Q: What surface of the target does the binder cover? The target is a BON domain-containing protein, and the binder is a 93-residue minibinder.

Target sequence: MNRPTTSPCYEIRVRGHLSPTLLGAFPGLHAETEGSATVLTGTLPDQSALHGVLAQIESLGLELTGLRRRGDPPANGRGRGEGRA

Starting binder sequence: SSLVERYKEEAKRSSRGANRFIIYLVEKFLRRAKREGLIESFRVYPKGRAVYLTIRFPNGTLELRIFRSTEQLRDFVRENRELGLEEIEELLN

In silico complex, binder last:
């Protein structure tokens, strides 16, 4: 089982600008348009939750065009990567 | 160049040709991005009727893109200008 130290943040890119009705099918994800695509962003607790979002995309006939799993940021704000060179 | 022109002509004739052109461009220019330290590694390959691109970035970010047309490659280039891939956009014209 893959268990990150924090819940990973995902960016899920689908073709086109999704209507408000379609965005309602993805509760808990924030949507932004980027060029001709919609990017759904949010943290997901595990791969089962991610698979659920991808399955919803497929069930709605939407076209997945990208997926990004953000790398871990530096540990919390105590030692932020401020670039102490 | 005449190689690029042959790829363009093949891309006009079939989706297989378009996929080969996409792979050629991505391989050429992301290898440069890797040498410059902008990405850690990448893999590009055909799968089904699309071209898949996976990228590992130095900060641990992992990205998957799926290209079903040269237009989608152009979108990727525009959204990732920090990778210095503008020449791809020119070659796609």

A: It covers an exposed, arginine-rich sheet edge. The binder's third strand lies alongside the target strand running from T65 to R69, joined by backbone hydrogen bonds. Target R13 and E34 sit on other strands nearby, with target E63, L64, R70 and G71 in the flanking loops. All structures and binding outcomes here are computed predictions, with no experimental measurement behind them.

Q: Is complex formation with the target favoured or disfavoured by L62I in the binder?

A: Strongly disfavoured, in the prediction. Binder L62, on the third strand, pairs its backbone with target R69, whereas the mutant cannot be placed reliably on the target. Isoleucine branches right beside the backbone and may disturb that pairing, though the contacts do not establish a cause. The starting design remains the current lead.

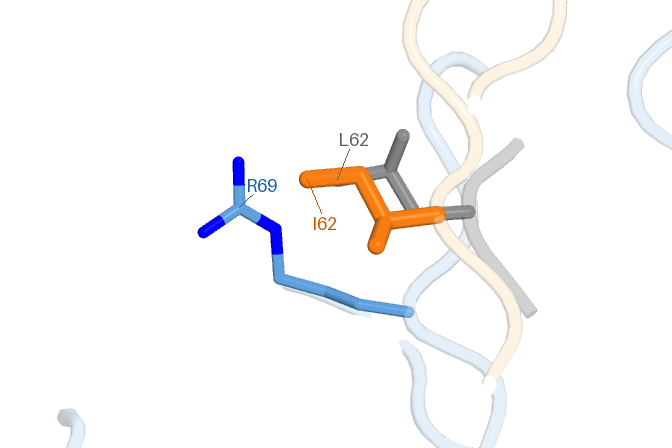
L62I beside target R69, with the old side chain in gray, the new one in orange and the target in blue. These views use one predicted model apiece and draw its polar contacts as dashes; some don't hold up in repeat predictions, and the text doesn't count them.

Q: Is E63K an upgrade over the current lead for binding?

A: No, it's a large predicted downgrade. Binder E63, next along the strand, rests against target R68 and forms a salt bridge with it. With lysine, no dependable binding arrangement emerges, plausibly because attraction has become repulsion.

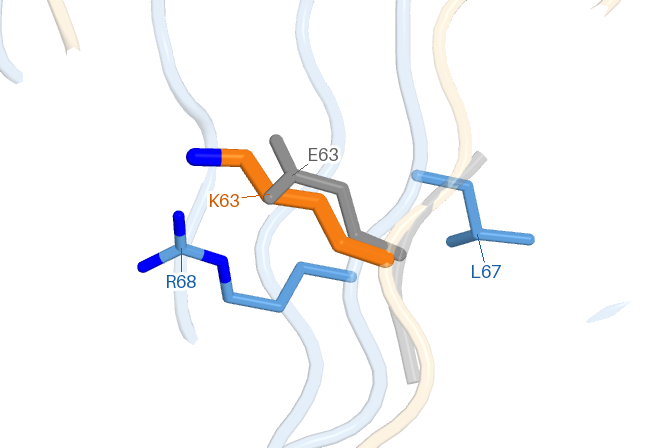
E63K, overlaid on the earlier design's pose, with target L67 and R68.

Q: Tell me whether the R65Y mutant gains or loses affinity for the target.

A: It loses a great deal of predicted affinity. Binder R65, also on the third strand, lies against target R13 despite their shared positive charge. Tyrosine removes that apparent conflict, yet leaves the binder's position uncertain. A rigid ring may fit poorly where a flexible chain sits.

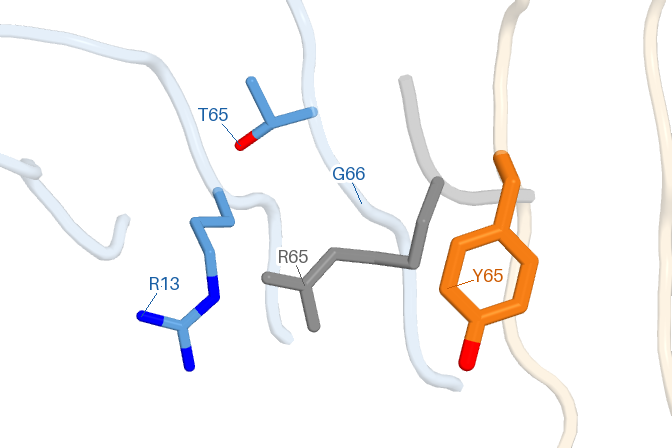
R65Y with target R13, T65 and G66.

Q: Determine whether binding rises after E63W.

A: No, predicted binding falls sharply. Tryptophan cannot replace the glutamate's salt bridge to target R68, and the mutant has no convincing docked position. Aromatic rings can stack on arginine, but that seems a poor substitute here.

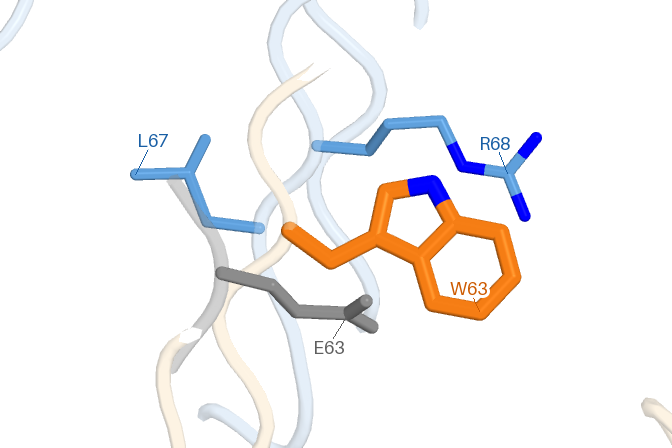
E63W with target L67 and R68.

Q: Does Q72K favour or disfavour complex formation?

A: It is predicted to disfavour it. Binder Q72, in the third helix, hydrogen-bonds to target E63. Lysine might seem a natural partner for that acid, but the modelled complex becomes unreliable. Perhaps the amide offers a geometry that lysine cannot match. The starting design still leads.

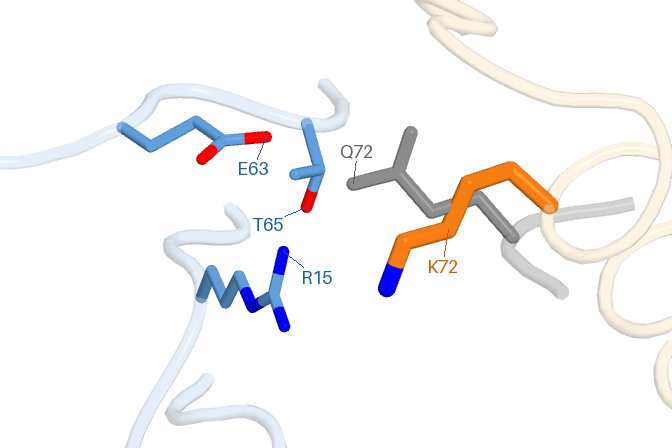
Q72K with target R15, E63 and T65.

Q: Is F57Y an upgrade over the current lead?

A: Yes, it's a predicted upgrade. Binder F57, on the second strand, has no lasting contact with the target, while tyrosine just brushes target R68. The added hydroxyl may suit this polar edge of the interface, although so light a contact is only a partial explanation. The F57Y mutant becomes the current lead.

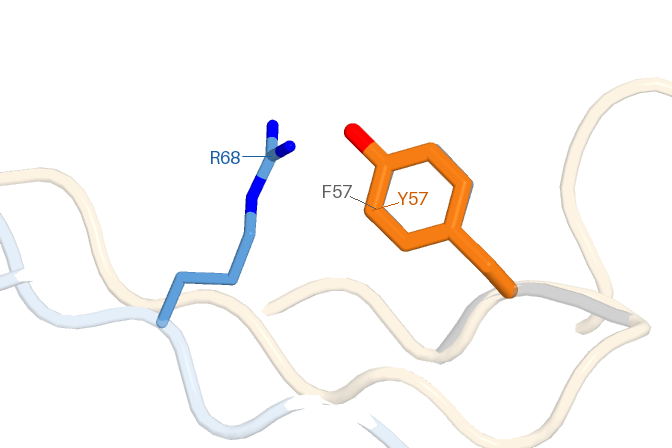
F57Y with target R68.

Q: Does the I23R mutant gain or lose affinity?

A: Neither; predicted affinity is about the same. Position 23 is in the binder's second helix, where neither isoleucine nor arginine keeps contact with the target. The mutation is not retained.

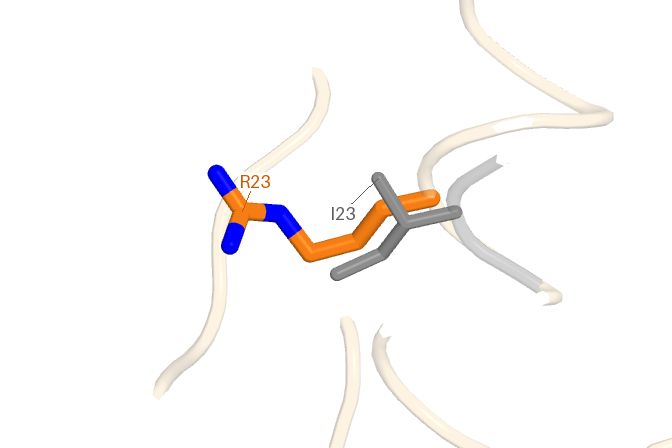
I23R, with no target residue near enough to draw.

Q: Does binding rise after T61Q?

A: No, it is expected to fall steeply. Binder T61, on the third strand, nestles against target R68 and R70 and hydrogen-bonds to the backbone of target G71. The glutamine mutant has no well-defined placement. Glutamine is also polar, but its extra length may carry its hydrogen-bonding group past the useful spot.

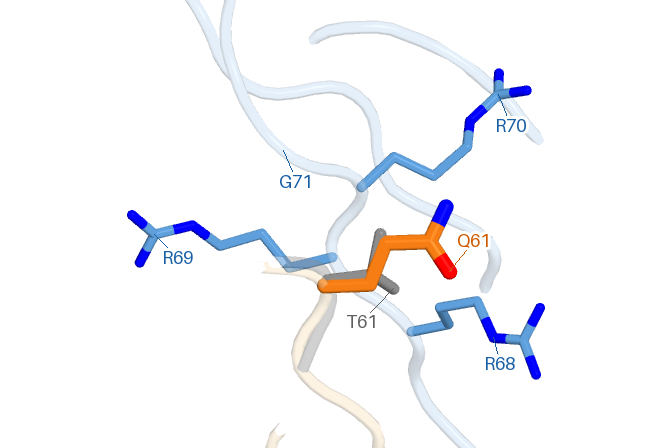
T61Q with target R68, R69, R70 and G71.

Q: Is complex formation favoured or disfavoured by T61D?

A: Favoured, according to the prediction. Aspartate keeps threonine's contacts with target R68 and R70 and the hydrogen bond to target G71, and adds salt bridges to both arginines. Binder Y57 also settles against target R68. The likely advantage is a negative charge delivered at roughly threonine's size. The current lead now carries F57Y and T61D.

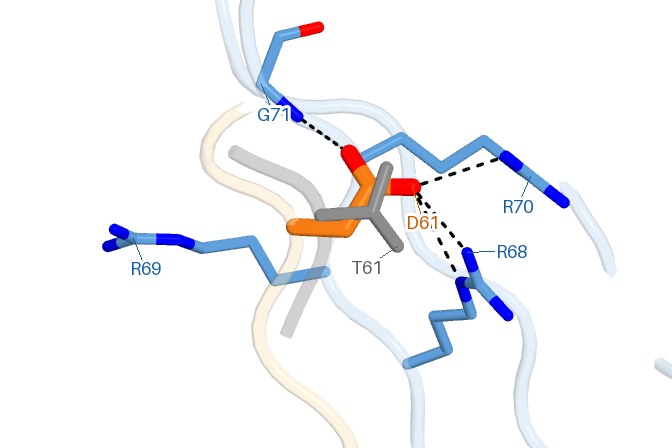
T61D with target R68, R69, R70 and G71.

Q: Is E63N an upgrade for binding?

A: No, it's a computed downgrade. Asparagine still touches target R68, but the salt bridge is gone. Binder L64 gains packing against target L67, while binder D61 loses its packing against target R68, as does binder E79 against target E34. Together with the lysine and tryptophan mutants, this suggests that binder position 63 needs its negative charge.

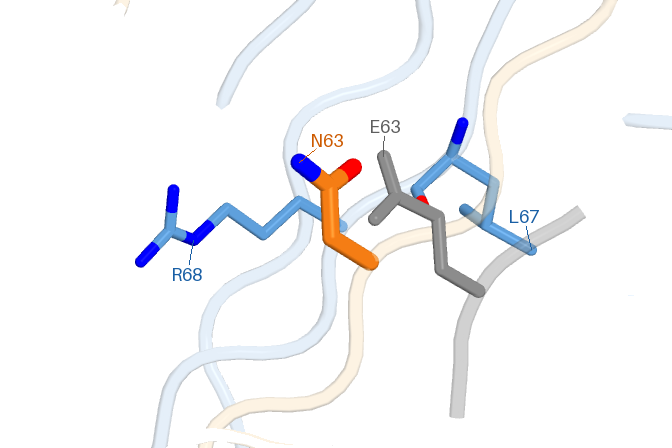
E63N with target L67 and R68.

Q: Tell me whether the R65D mutant gains or loses affinity.

A: It loses predicted affinity. Where arginine lies against target R13, aspartate only grazes target T65 and G66. Binder L62 gains packing with target R69, but binder E79 loses its packing with target E34. Aspartate is probably too short to exploit the charge on target R13. Since tyrosine also fares poorly, reach and flexibility may matter most here, and the lead keeps R65.

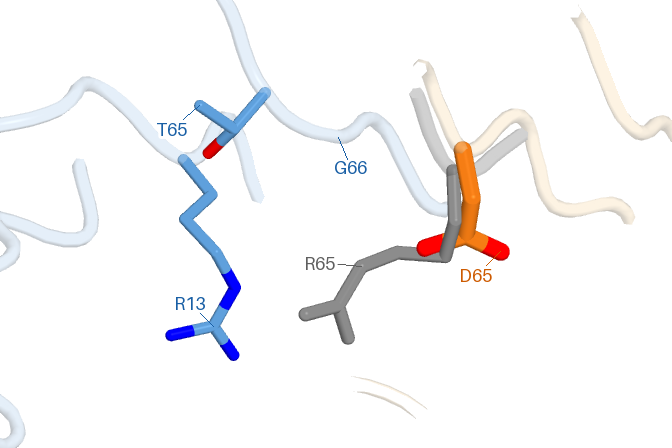
R65D with target R13, T65 and G66.

Q: Determine whether binding rises after L62E.

A: Yes, modelled binding rises. Glutamate preserves leucine's backbone hydrogen bonding to target R69 and adds a salt bridge to the same residue. Unlike isoleucine, it is unbranched near the backbone, which may let it supply a charge without upsetting the strand pairing. L62E joins F57Y and T61D in the current lead.

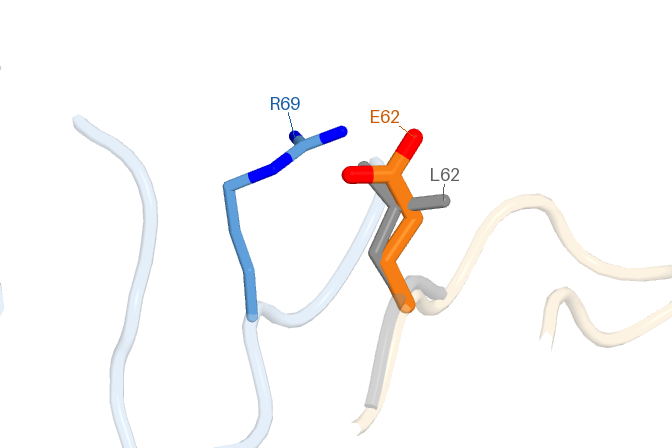
L62E with target R69.

Q: Is complex formation favoured or disfavoured by E79P?

A: Neither; predicted formation is essentially unaffected. In the current lead, E79 in the binder's third helix forms a salt bridge with target R13 but also presses against the like-charged target E34. Proline keeps only the contact with E34, so a lost attraction and a lost repulsion may cancel. The lead keeps E79.

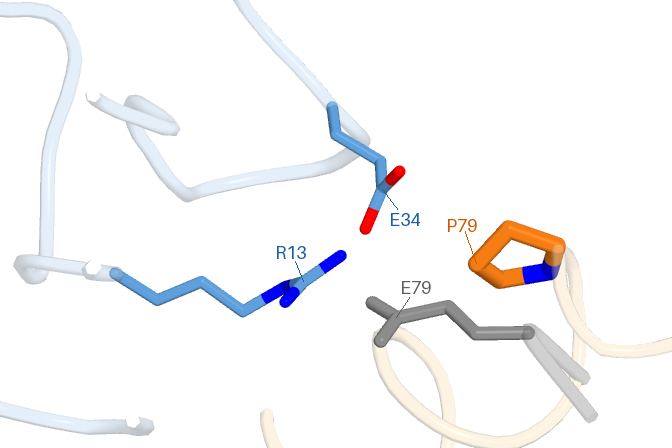
E79P with target R13 and E34.

Q: Is E82D an upgrade over the current lead?

A: No, it's predicted to be a sideways move. This binder loop residue becomes shorter and keeps its charge, with no persistent target contact in either form. The lead is unchanged.

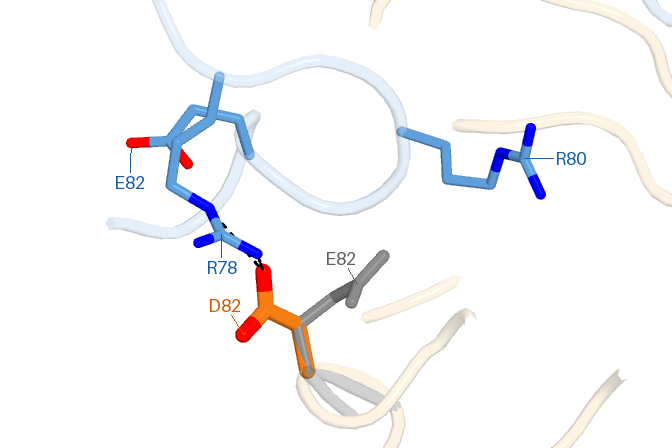
Binder E82D, with the old binder overlaid on the new pose, alongside target R78, R80 and E82.

Q: Does the L3E mutant gain or lose affinity for the target?

A: Neither; computed affinity is roughly unchanged. Neither side chain engages the target from this spot in the binder's first helix, and the mutation is dropped. Extra negative charge apparently does little without a partner in reach.

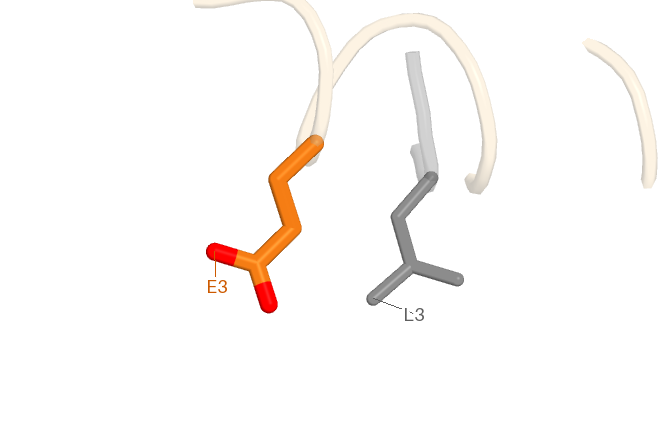
L3E, with no target residue close enough to show.

Q: Does binding rise after R68V in the binder?

A: No, it is predicted to fall. Binder R68, in the loop after the third strand, lies along target E63, forms a salt bridge with it and hydrogen-bonds to the backbone of target L64. Valine retains only a faint touch on target E63, presumably because it lacks the length, charge and side-chain donors. The arginine stays.

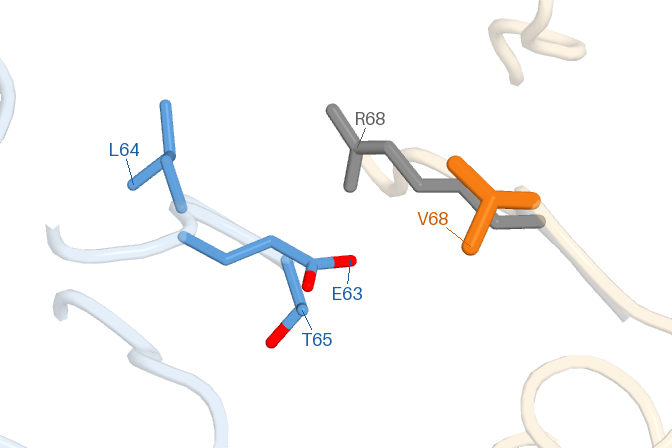
Binder R68V with target E63, L64 and T65.

Q: Does D61W favour or disfavour formation of the complex?

A: The prediction is that it heavily disfavours it. Tryptophan still leans on target R70, but loses aspartate's salt bridges, its packing with target R68 and its hydrogen bond to target G71. Binder Y57 also stops packing against target R68. As with glutamine, a larger neutral side chain seems ill suited to this site, so D61 remains.

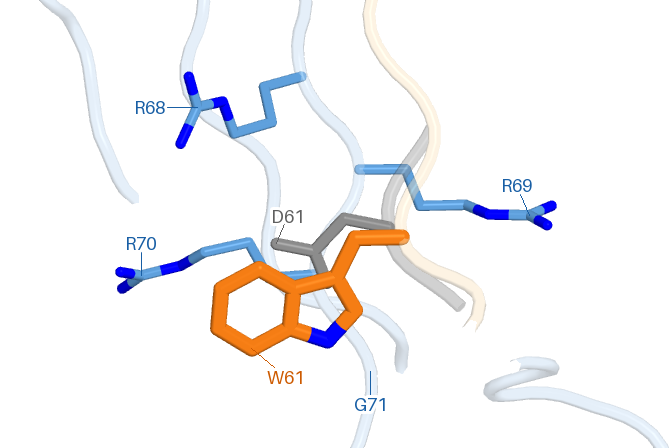
D61W with target R68, R69, R70 and G71.

Q: Is R43K an upgrade for binding?

A: No, it's a sideways move in the prediction. One positive side chain replaces another on the binder's first strand, and neither makes sustained contact with the target. The mutation is not kept.

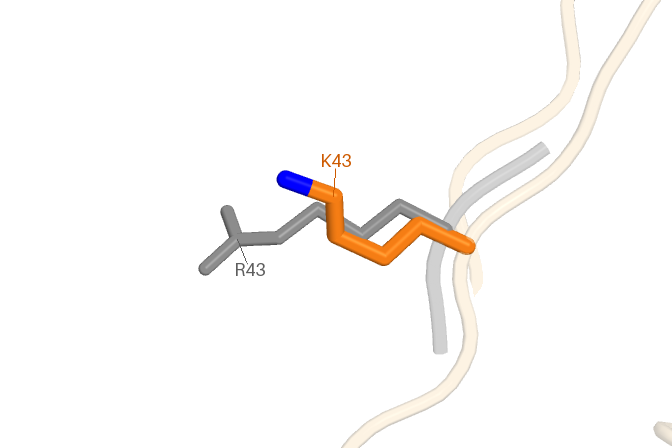
R43K, with no target residue within drawing range.

Q: Which design ranks highest overall?

A: The one carrying F57Y, T61D and L62E. Its predicted binding is far better than the starting design's, and its interface is modelled with confidence.

Final binder sequence: SSLVERYKEEAKRSSRGANRFIIYLVEKFLRRAKREGLIESFRVYPKGRAVYLTIRYPNGDEELRIFRSTEQLRDFVRENRELGLEEIEELLN

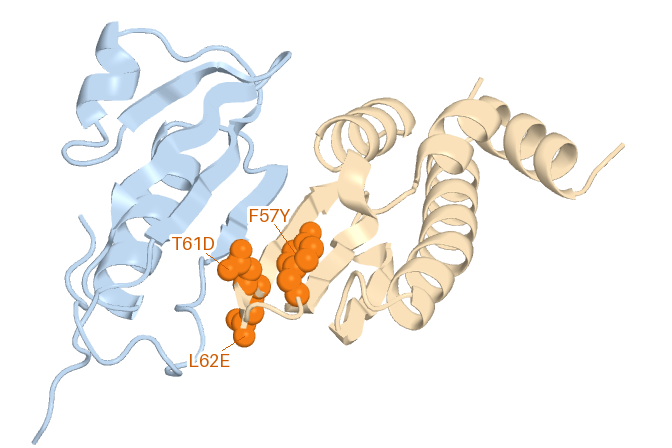
The whole final complex, with the target in pale blue, the binder in pale orange and the side chains changed by F57Y, T61D and L62E as orange spheres.

Q: What does this target want from a binder?

A: The predictions favour a strand that extends the target's sheet and meets its arginines with well-placed acids. Binder positions 62, 64 and 66 pair their backbones with target R69, L67 and T65. Binder position 61 does best with a short acid, aspartate, engaging target R68, R70 and G71. Glutamates at binder positions 62 and 63 pair with target R69 and R68 respectively, and a tyrosine at binder position 57 adds packing against target R68.

Farther along, the predictions favour long polar side chains on the binder: arginine at 65 against target R13, and arginine at 68 and glutamine at 72 facing target E63. They argue against larger neutral residues at 61, isoleucine at 62, removing the acid at 63, and valine at 68. They also warn against choosing by charge alone, as with aspartate at 65 or lysine at 72, while the mutations away from the interface make little predicted difference.